Q: What chemical problem does this site on an archaeal cupin domain-containing protein pose?

A: It mixes greasy and charged side chains across helices, strands and loops. A binder must cover the former without stranding the latter, and satisfy any backbone it buries. The structures and binding changes here are all computed, with no measurement to confirm them.

Q: We start from a nanobody, with both chains numbered sequentially.

Target: MLKIERYPDLEEAFDENMVKDLDHVLIRHSYGKGRHILPHVHPKDDEYVIASRGHFRISSGGIEAEFDLDGTEVVVIYYPAGRDHGLEVLGEKLDYFVMRKPS

Nanobody: QVQLQESGGGLVQAGGSLRLSCAGSGRTSNIANVAWFRQAPGKEREFVSSILLSMGLAVYRDSVKGRFTIARDNAANAVYLQMNSLKPEDTAVYYCAAQDGGTPQAYWGQGTQVTVSS

What is the net effect of Leu52Ile and Val59Ile in the nanobody's CDR2 loop, with Gly101Tyr in CDR3?

A: A predicted gain in binding. Ile52 keeps target Phe14 but leaves Val19, while Ile59 adds Phe14 and Glu16 to its contacts. Tyr101 lies against target Leu26, Ile27 and Arg28, where glycine had no steady hold, and binder Gly102 forms a backbone hydrogen bond with Leu26. Broader coverage probably helps, though the credit is shared. This becomes the working design.

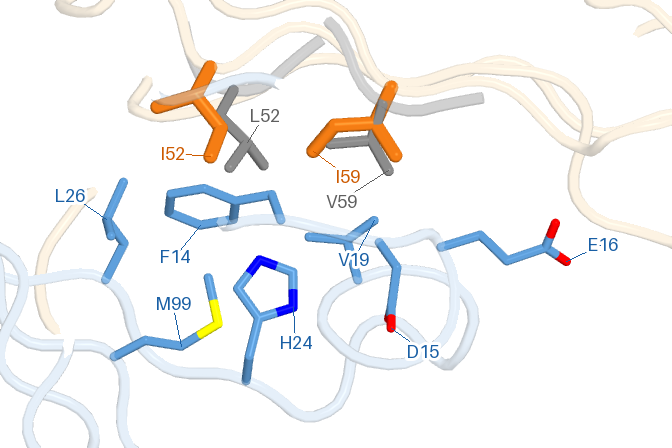
Val59Ile and Leu52Ile near target Phe14 and Val19, with old side chains gray, new ones orange and target residues blue. In every panel, a dashed line is a polar contact in that particular model; the text follows the consensus of the predictions, so the two can differ.

Q: Do Asn33Tyr in CDR1 and Tyr101Leu improve recognition?

A: No, predicted recognition is far worse. No reliable pose emerges, so the cause is uncertain, though the step removes both Asn33's hydrogen bond to target His24 and the ring at 101.

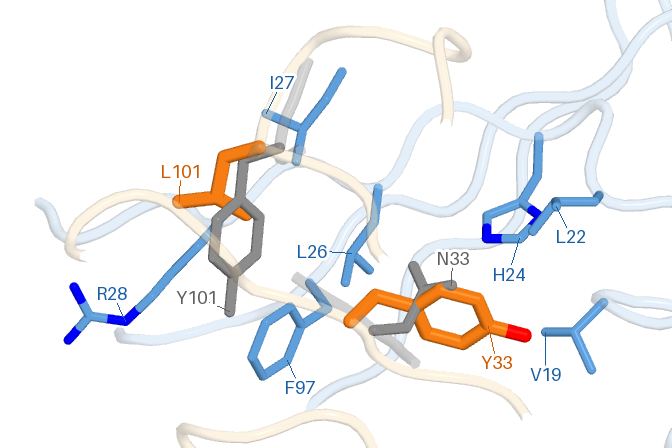
Asn33Tyr and Tyr101Leu near target His24, Leu26 and Arg28.

Q: Suppose CDR3 carries Thr103Tyr and Pro104Ala. Is it a poorer binder?

A: No, it is predicted to be about as good. Either residue at 103 only grazes target His24 and Val25. Alanine loosens proline's packing on target Asp23 and Val25, and binder Asn33 loses its hydrogen bond, without evident cost. The working design stays.

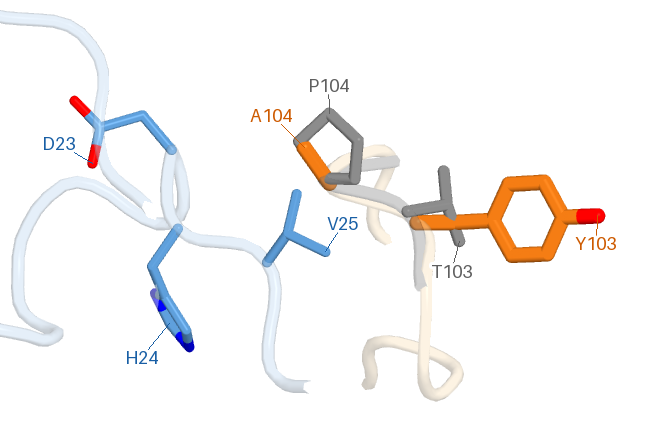
Pro104Ala and Thr103Tyr beside target Asp23, His24 and Val25.

Q: What is the net effect of Met55Ala and Leu57Ile in CDR2?

A: A large predicted loss. Ile57 keeps leucine's partners, but alanine cannot reach across target Leu10, Phe14 and Phe97 as methionine does. Uncovering that hydrophobic patch is a likely cost, despite a new salt bridge from binder Lys65 to target Asp15.

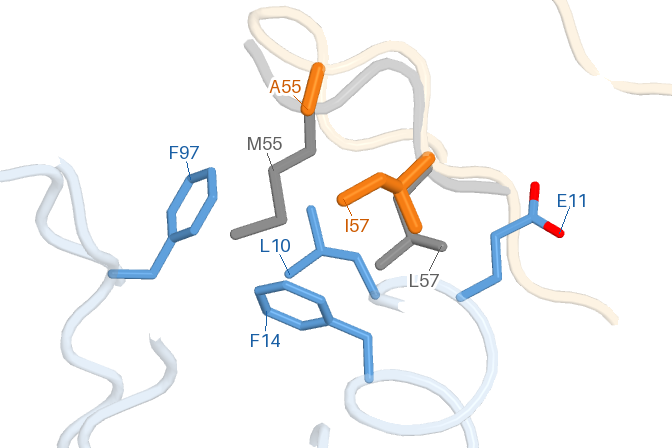
Leu57Ile and Met55Ala by target Leu10, Phe14 and Phe97.

Q: Is recognition better with Ile59Pro, plus Thr103Ile and Ala106Arg in CDR3?

A: No, it is predicted to fall sharply. The complex cannot be modelled with confidence. Proline may distort the backbone where Ile59 covers target Phe14 and Val19, but the other mutations could contribute.

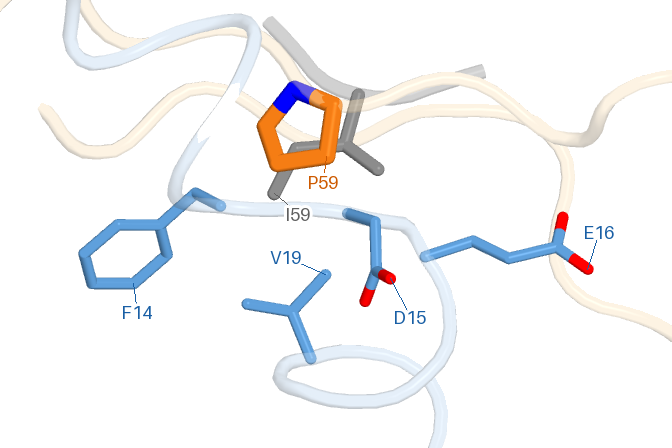
Ile59Pro beside target Phe14, Asp15, Glu16 and Val19.

Q: Would Asn33His, Ile59Leu and Pro104Lys make a poorer binder?

A: Yes, a poorer one is predicted. His33 packs against target Val19 and His24 without asparagine's hydrogen bond. Leu59 loses target Asp15 and Glu16, suggesting that branching matters, and Lys104 loses Val25.

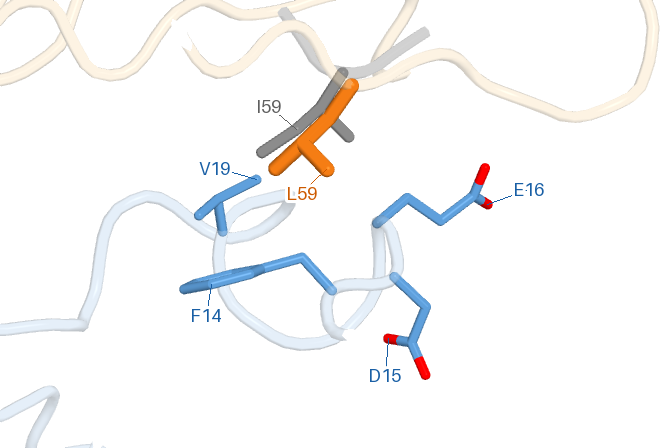
Ile59Leu beside target Phe14, Asp15, Glu16 and Val19.

Q: How does binding change with Ser54Tyr in CDR2, Tyr101Thr and Thr103Ser?

A: A net loss is predicted. Tyr54 adds target Arg28 to its Phe97 contact, and Ser103 remains peripheral. Thr101 hydrogen-bonds to the backbone of target Leu26, which may not repay the lost ring packing.

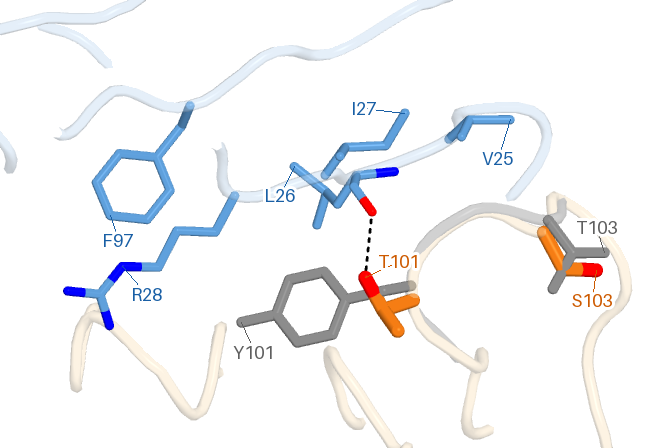
Tyr101Thr and Thr103Ser along target Val25 to Arg28.

Q: Do Met55Tyr and Tyr101Phe improve recognition?

A: No, it worsens greatly in the prediction. No dependable pose is found. A rigid ring may not fit methionine's place by target Phe14, and Phe101 lacks tyrosine's hydroxyl, but these effects cannot be separated.

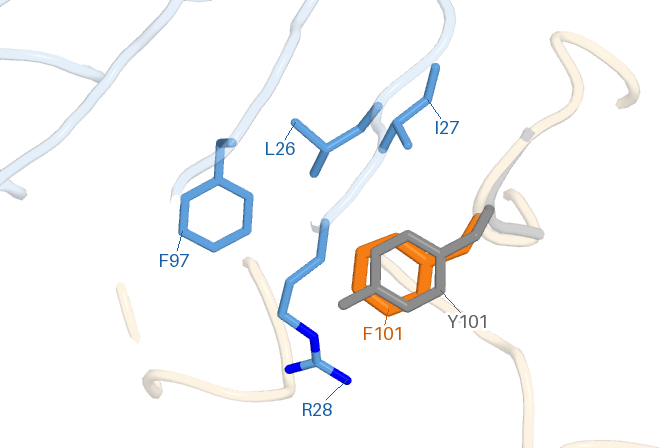
Tyr101Phe near target Leu26, Ile27 and Arg28.

Q: With Met55Phe, Leu57Tyr and Tyr101Met, is the binder poorer?

A: Yes, it is expected to be much poorer. Its placement is again uncertain. Adjacent rings may crowd target Leu10 and Phe14, while position 101 loses its own ring.

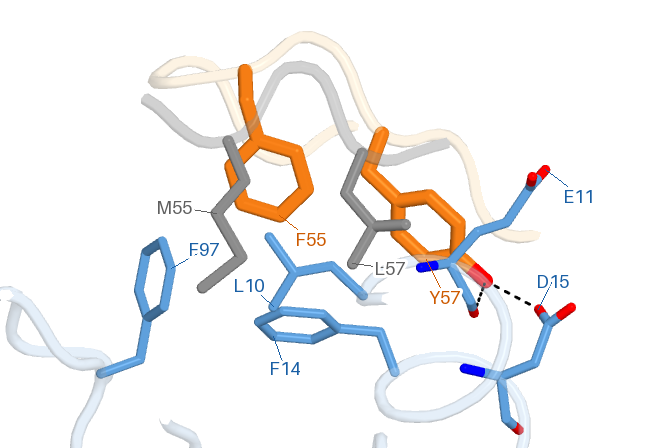
Leu57Tyr and Met55Phe near target Leu10, Glu11 and Phe14.

Q: What is the net effect of Ala35Thr in CDR1 and Ser50Asn in CDR2?

A: A predicted gain. Alanine and serine hardly reach target Leu22 and Val19, whereas Thr35 and Asn50 pack against them, respectively. Binder Asn33 and Ile52 also pick up target Leu26. Slightly larger side chains seem to fill gaps, and both join the working design.

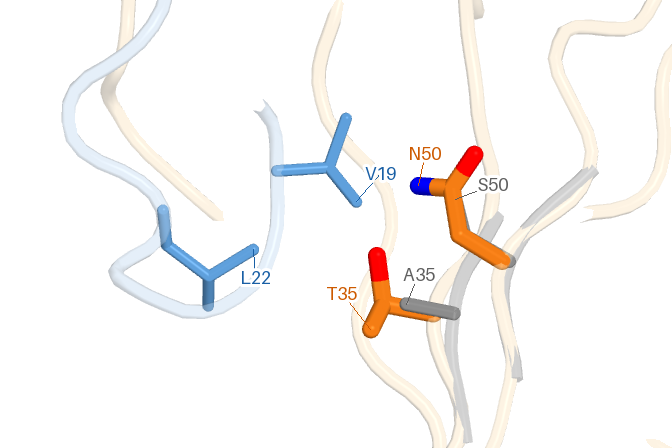
Ser50Asn and Ala35Thr beside target Val19 and Leu22.

Q: Do Ile52Tyr and Pro104Asn improve recognition?

A: No, predicted recognition drops steeply. Tyr52 adds target Val19 and hydrogen-bonds to His24, but binder Asn33 loses both His24 and Leu26, so the ring may displace its neighbor. Asn104 only brushes the surface that proline packs against.

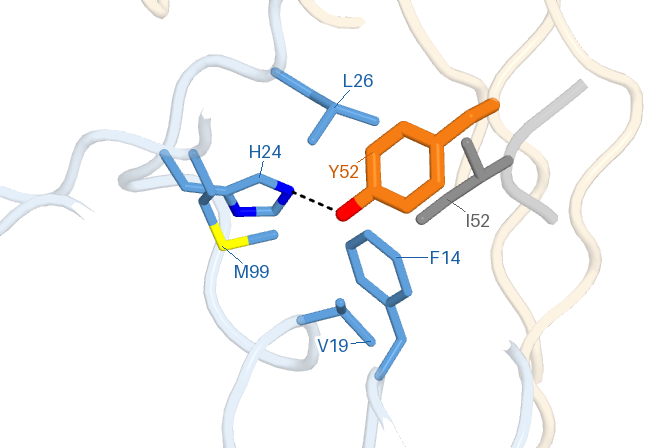
Ile52Tyr among target Phe14, Val19, His24 and Leu26.

Q: Suppose Ser54Phe and Ile59Arg are present. Is the binder poorer?

A: Yes, far poorer by prediction. Phe54 trades target Phe97 for Arg28. Arg59 hydrogen-bonds to the backbone of target Glu11 and Phe14 but leaves Glu16 and Val19. Nearby acids might seem to invite arginine, yet no salt bridge appears.

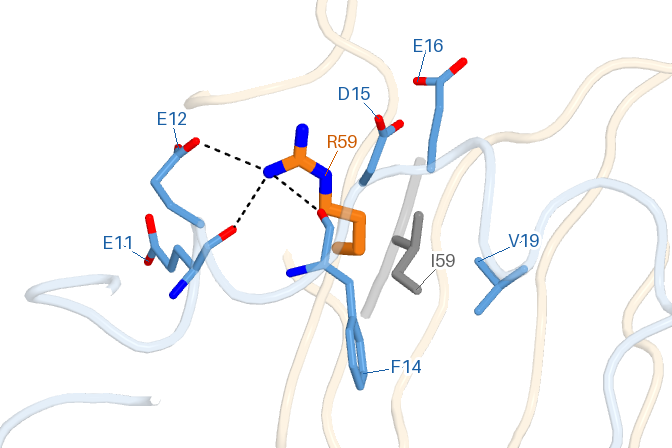
Ile59Arg near target Glu11, Phe14, Asp15 and Val19.

Q: What do Thr103Ile and Pro104Phe do to binding overall?

A: They bring a large predicted loss. Ile103 stays marginal and Phe104 adds target His24, but binder Asn33 loses its contacts and binder Gln99 its backbone bond to target Leu22. Replacing rigid proline with a bulky ring may shift the loop.

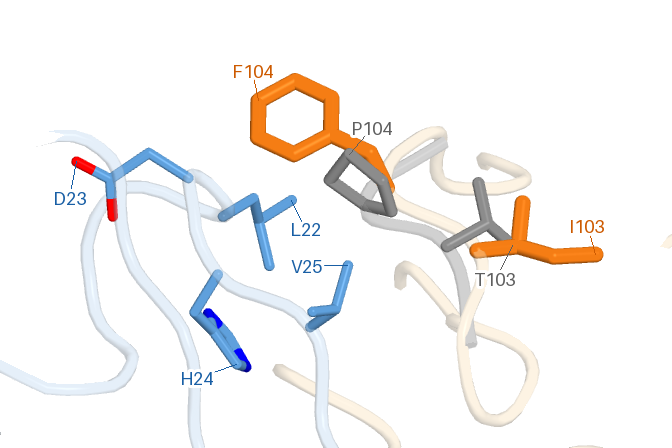
Pro104Phe and Thr103Ile along target Leu22 to Val25.

Q: Does recognition improve with Ile52Tyr, Thr103Leu and Ala106Leu?

A: No, it is predicted to worsen. Tyr52 again bonds to target His24, Leu106 gains Leu22, and Leu103 contributes little. But binder Asn33 loses its partners and Asn50 leaves target Val19, so new contacts apparently come at the expense of existing ones.

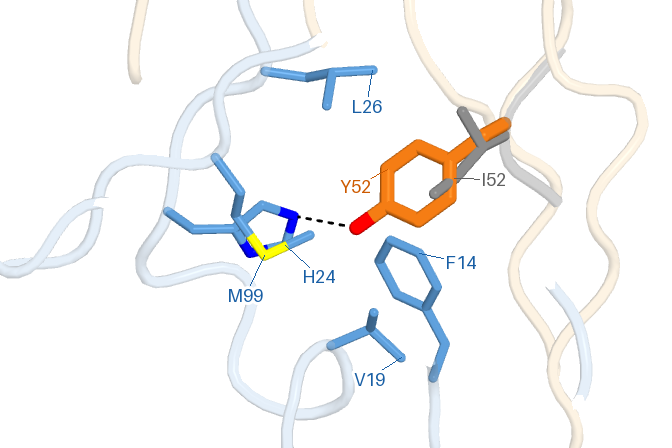
Ile52Tyr near target Phe14, His24, Leu26 and Met99.

Q: Would Asn33Ser, Ser54Tyr and Tyr101Ser leave a poorer binder?

A: Yes, a much poorer one is expected. Ser33 scarcely reaches target His24. Ser101 bonds to the backbone of target Leu26 but gives up tyrosine's packing and its hydrogen bond to Arg28. Tyr54's contact with Arg28 seems insufficient compensation.

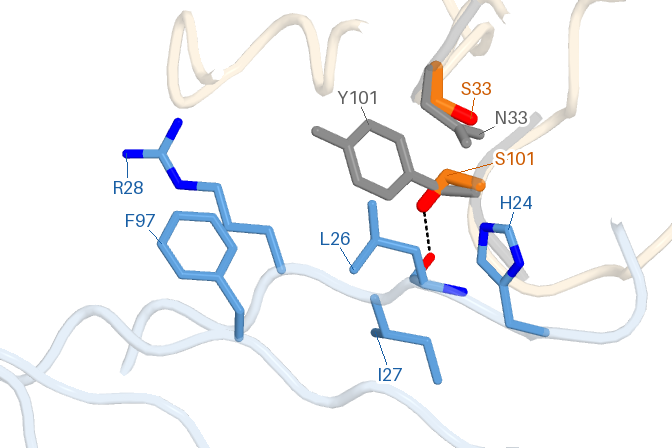
Tyr101Ser and Asn33Ser near target His24, Leu26 and Arg28.

Q: What is the net effect of Tyr101Ser and Pro104Leu?

A: A large predicted loss. Ser101 has no lasting contact, Leu104 loses target Asp23, and binder Gln99 loses its backbone bond to target His24. CDR3 appears to loosen its grip.

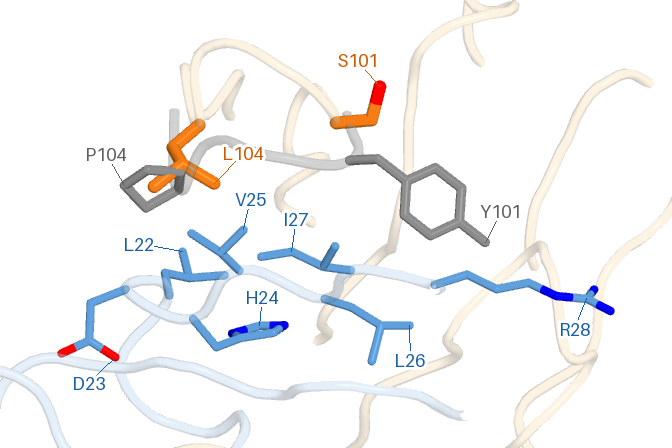
Pro104Leu and Tyr101Ser along target Leu22 to Arg28.

Q: Do Asn50Ser, Ile52Phe and Tyr101Gly improve recognition?

A: No, computed recognition is far worse. Ser50 and Gly101 revert to glancing contacts. Phe52 gains target Val19 and Met99 but leaves Phe14, and binder Asn33 loses target His24, as happens with tyrosine at 52.

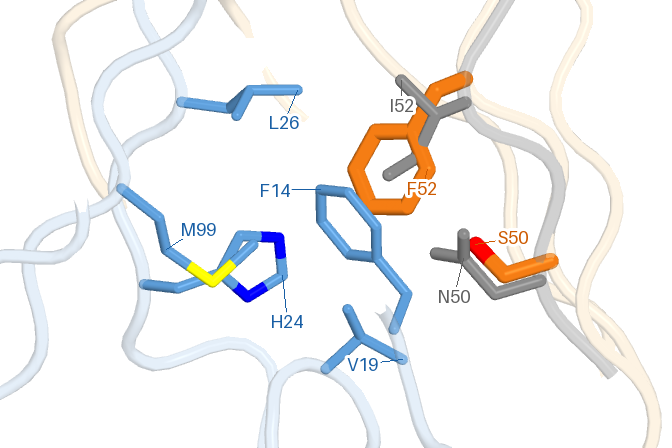
Ile52Phe and Asn50Ser near target Phe14, Val19 and Met99.

Q: With Asn33Ile and Ile59Val, is the binder poorer?

A: Yes, far poorer in the prediction. Ile33 keeps target Leu26, but its side chain cannot hydrogen-bond to His24. The shorter Val59 loses target Phe14 and Glu16. Either change could be responsible.

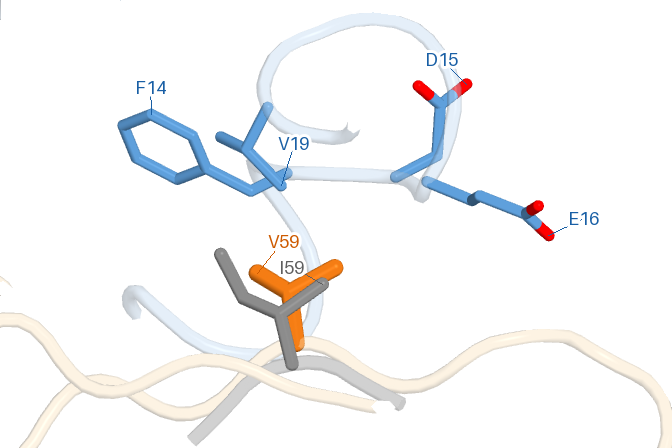
Ile59Val beside target Phe14, Asp15, Glu16 and Val19.

Q: Which design is best overall?

A: The one with Ala35Thr, Ser50Asn, Leu52Ile, Val59Ile and Gly101Tyr. It has a confidently modelled interface and is predicted to bind far better than the start.

Final nanobody: QVQLQESGGGLVQAGGSLRLSCAGSGRTSNIANVTWFRQAPGKEREFVSNIILSMGLAIYRDSVKGRFTIARDNAANAVYLQMNSLKPEDTAVYYCAAQDYGTPQAYWGQGTQVTVSS

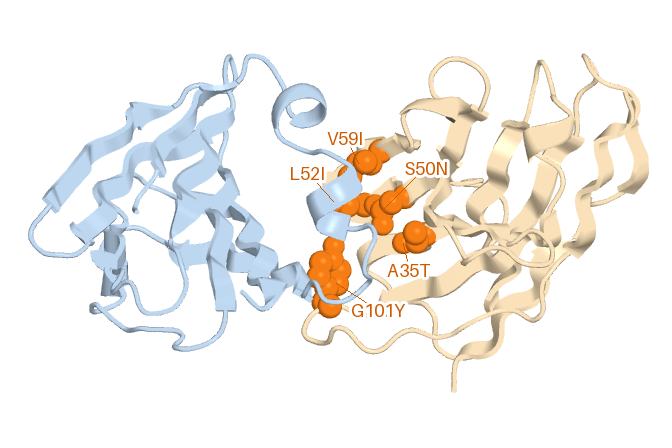
The final complex, with the target pale blue, the binder pale orange and side chains that differ from the start as orange spheres.

Q: What does this target want from a binder?

A: No mutation is isolated, so each preference is an inference. The predictions favor aliphatic side chains at binder positions 52, 55, 57 and 59 around target Phe14, with flexible methionine at 55 and isoleucine at 52 and 59. They favor modest bulk from binder Thr35 and Asn50 against target Leu22 and Val19, alongside framework Phe37, Phe47 and Trp108.

Toward the target's strand, they favor binder Tyr101 across Leu26 to Arg28, with hydrogen bonds from binder Asn33 to His24 and from binder Gln99 and Gly102 to the target backbone. Binder position 103 contributes little, and 104 appears to suit proline or alanine. The predictions argue against rings in CDR2, shrinking Met55, bulk at 104, and replacing Asn33, Ile59 or Tyr101.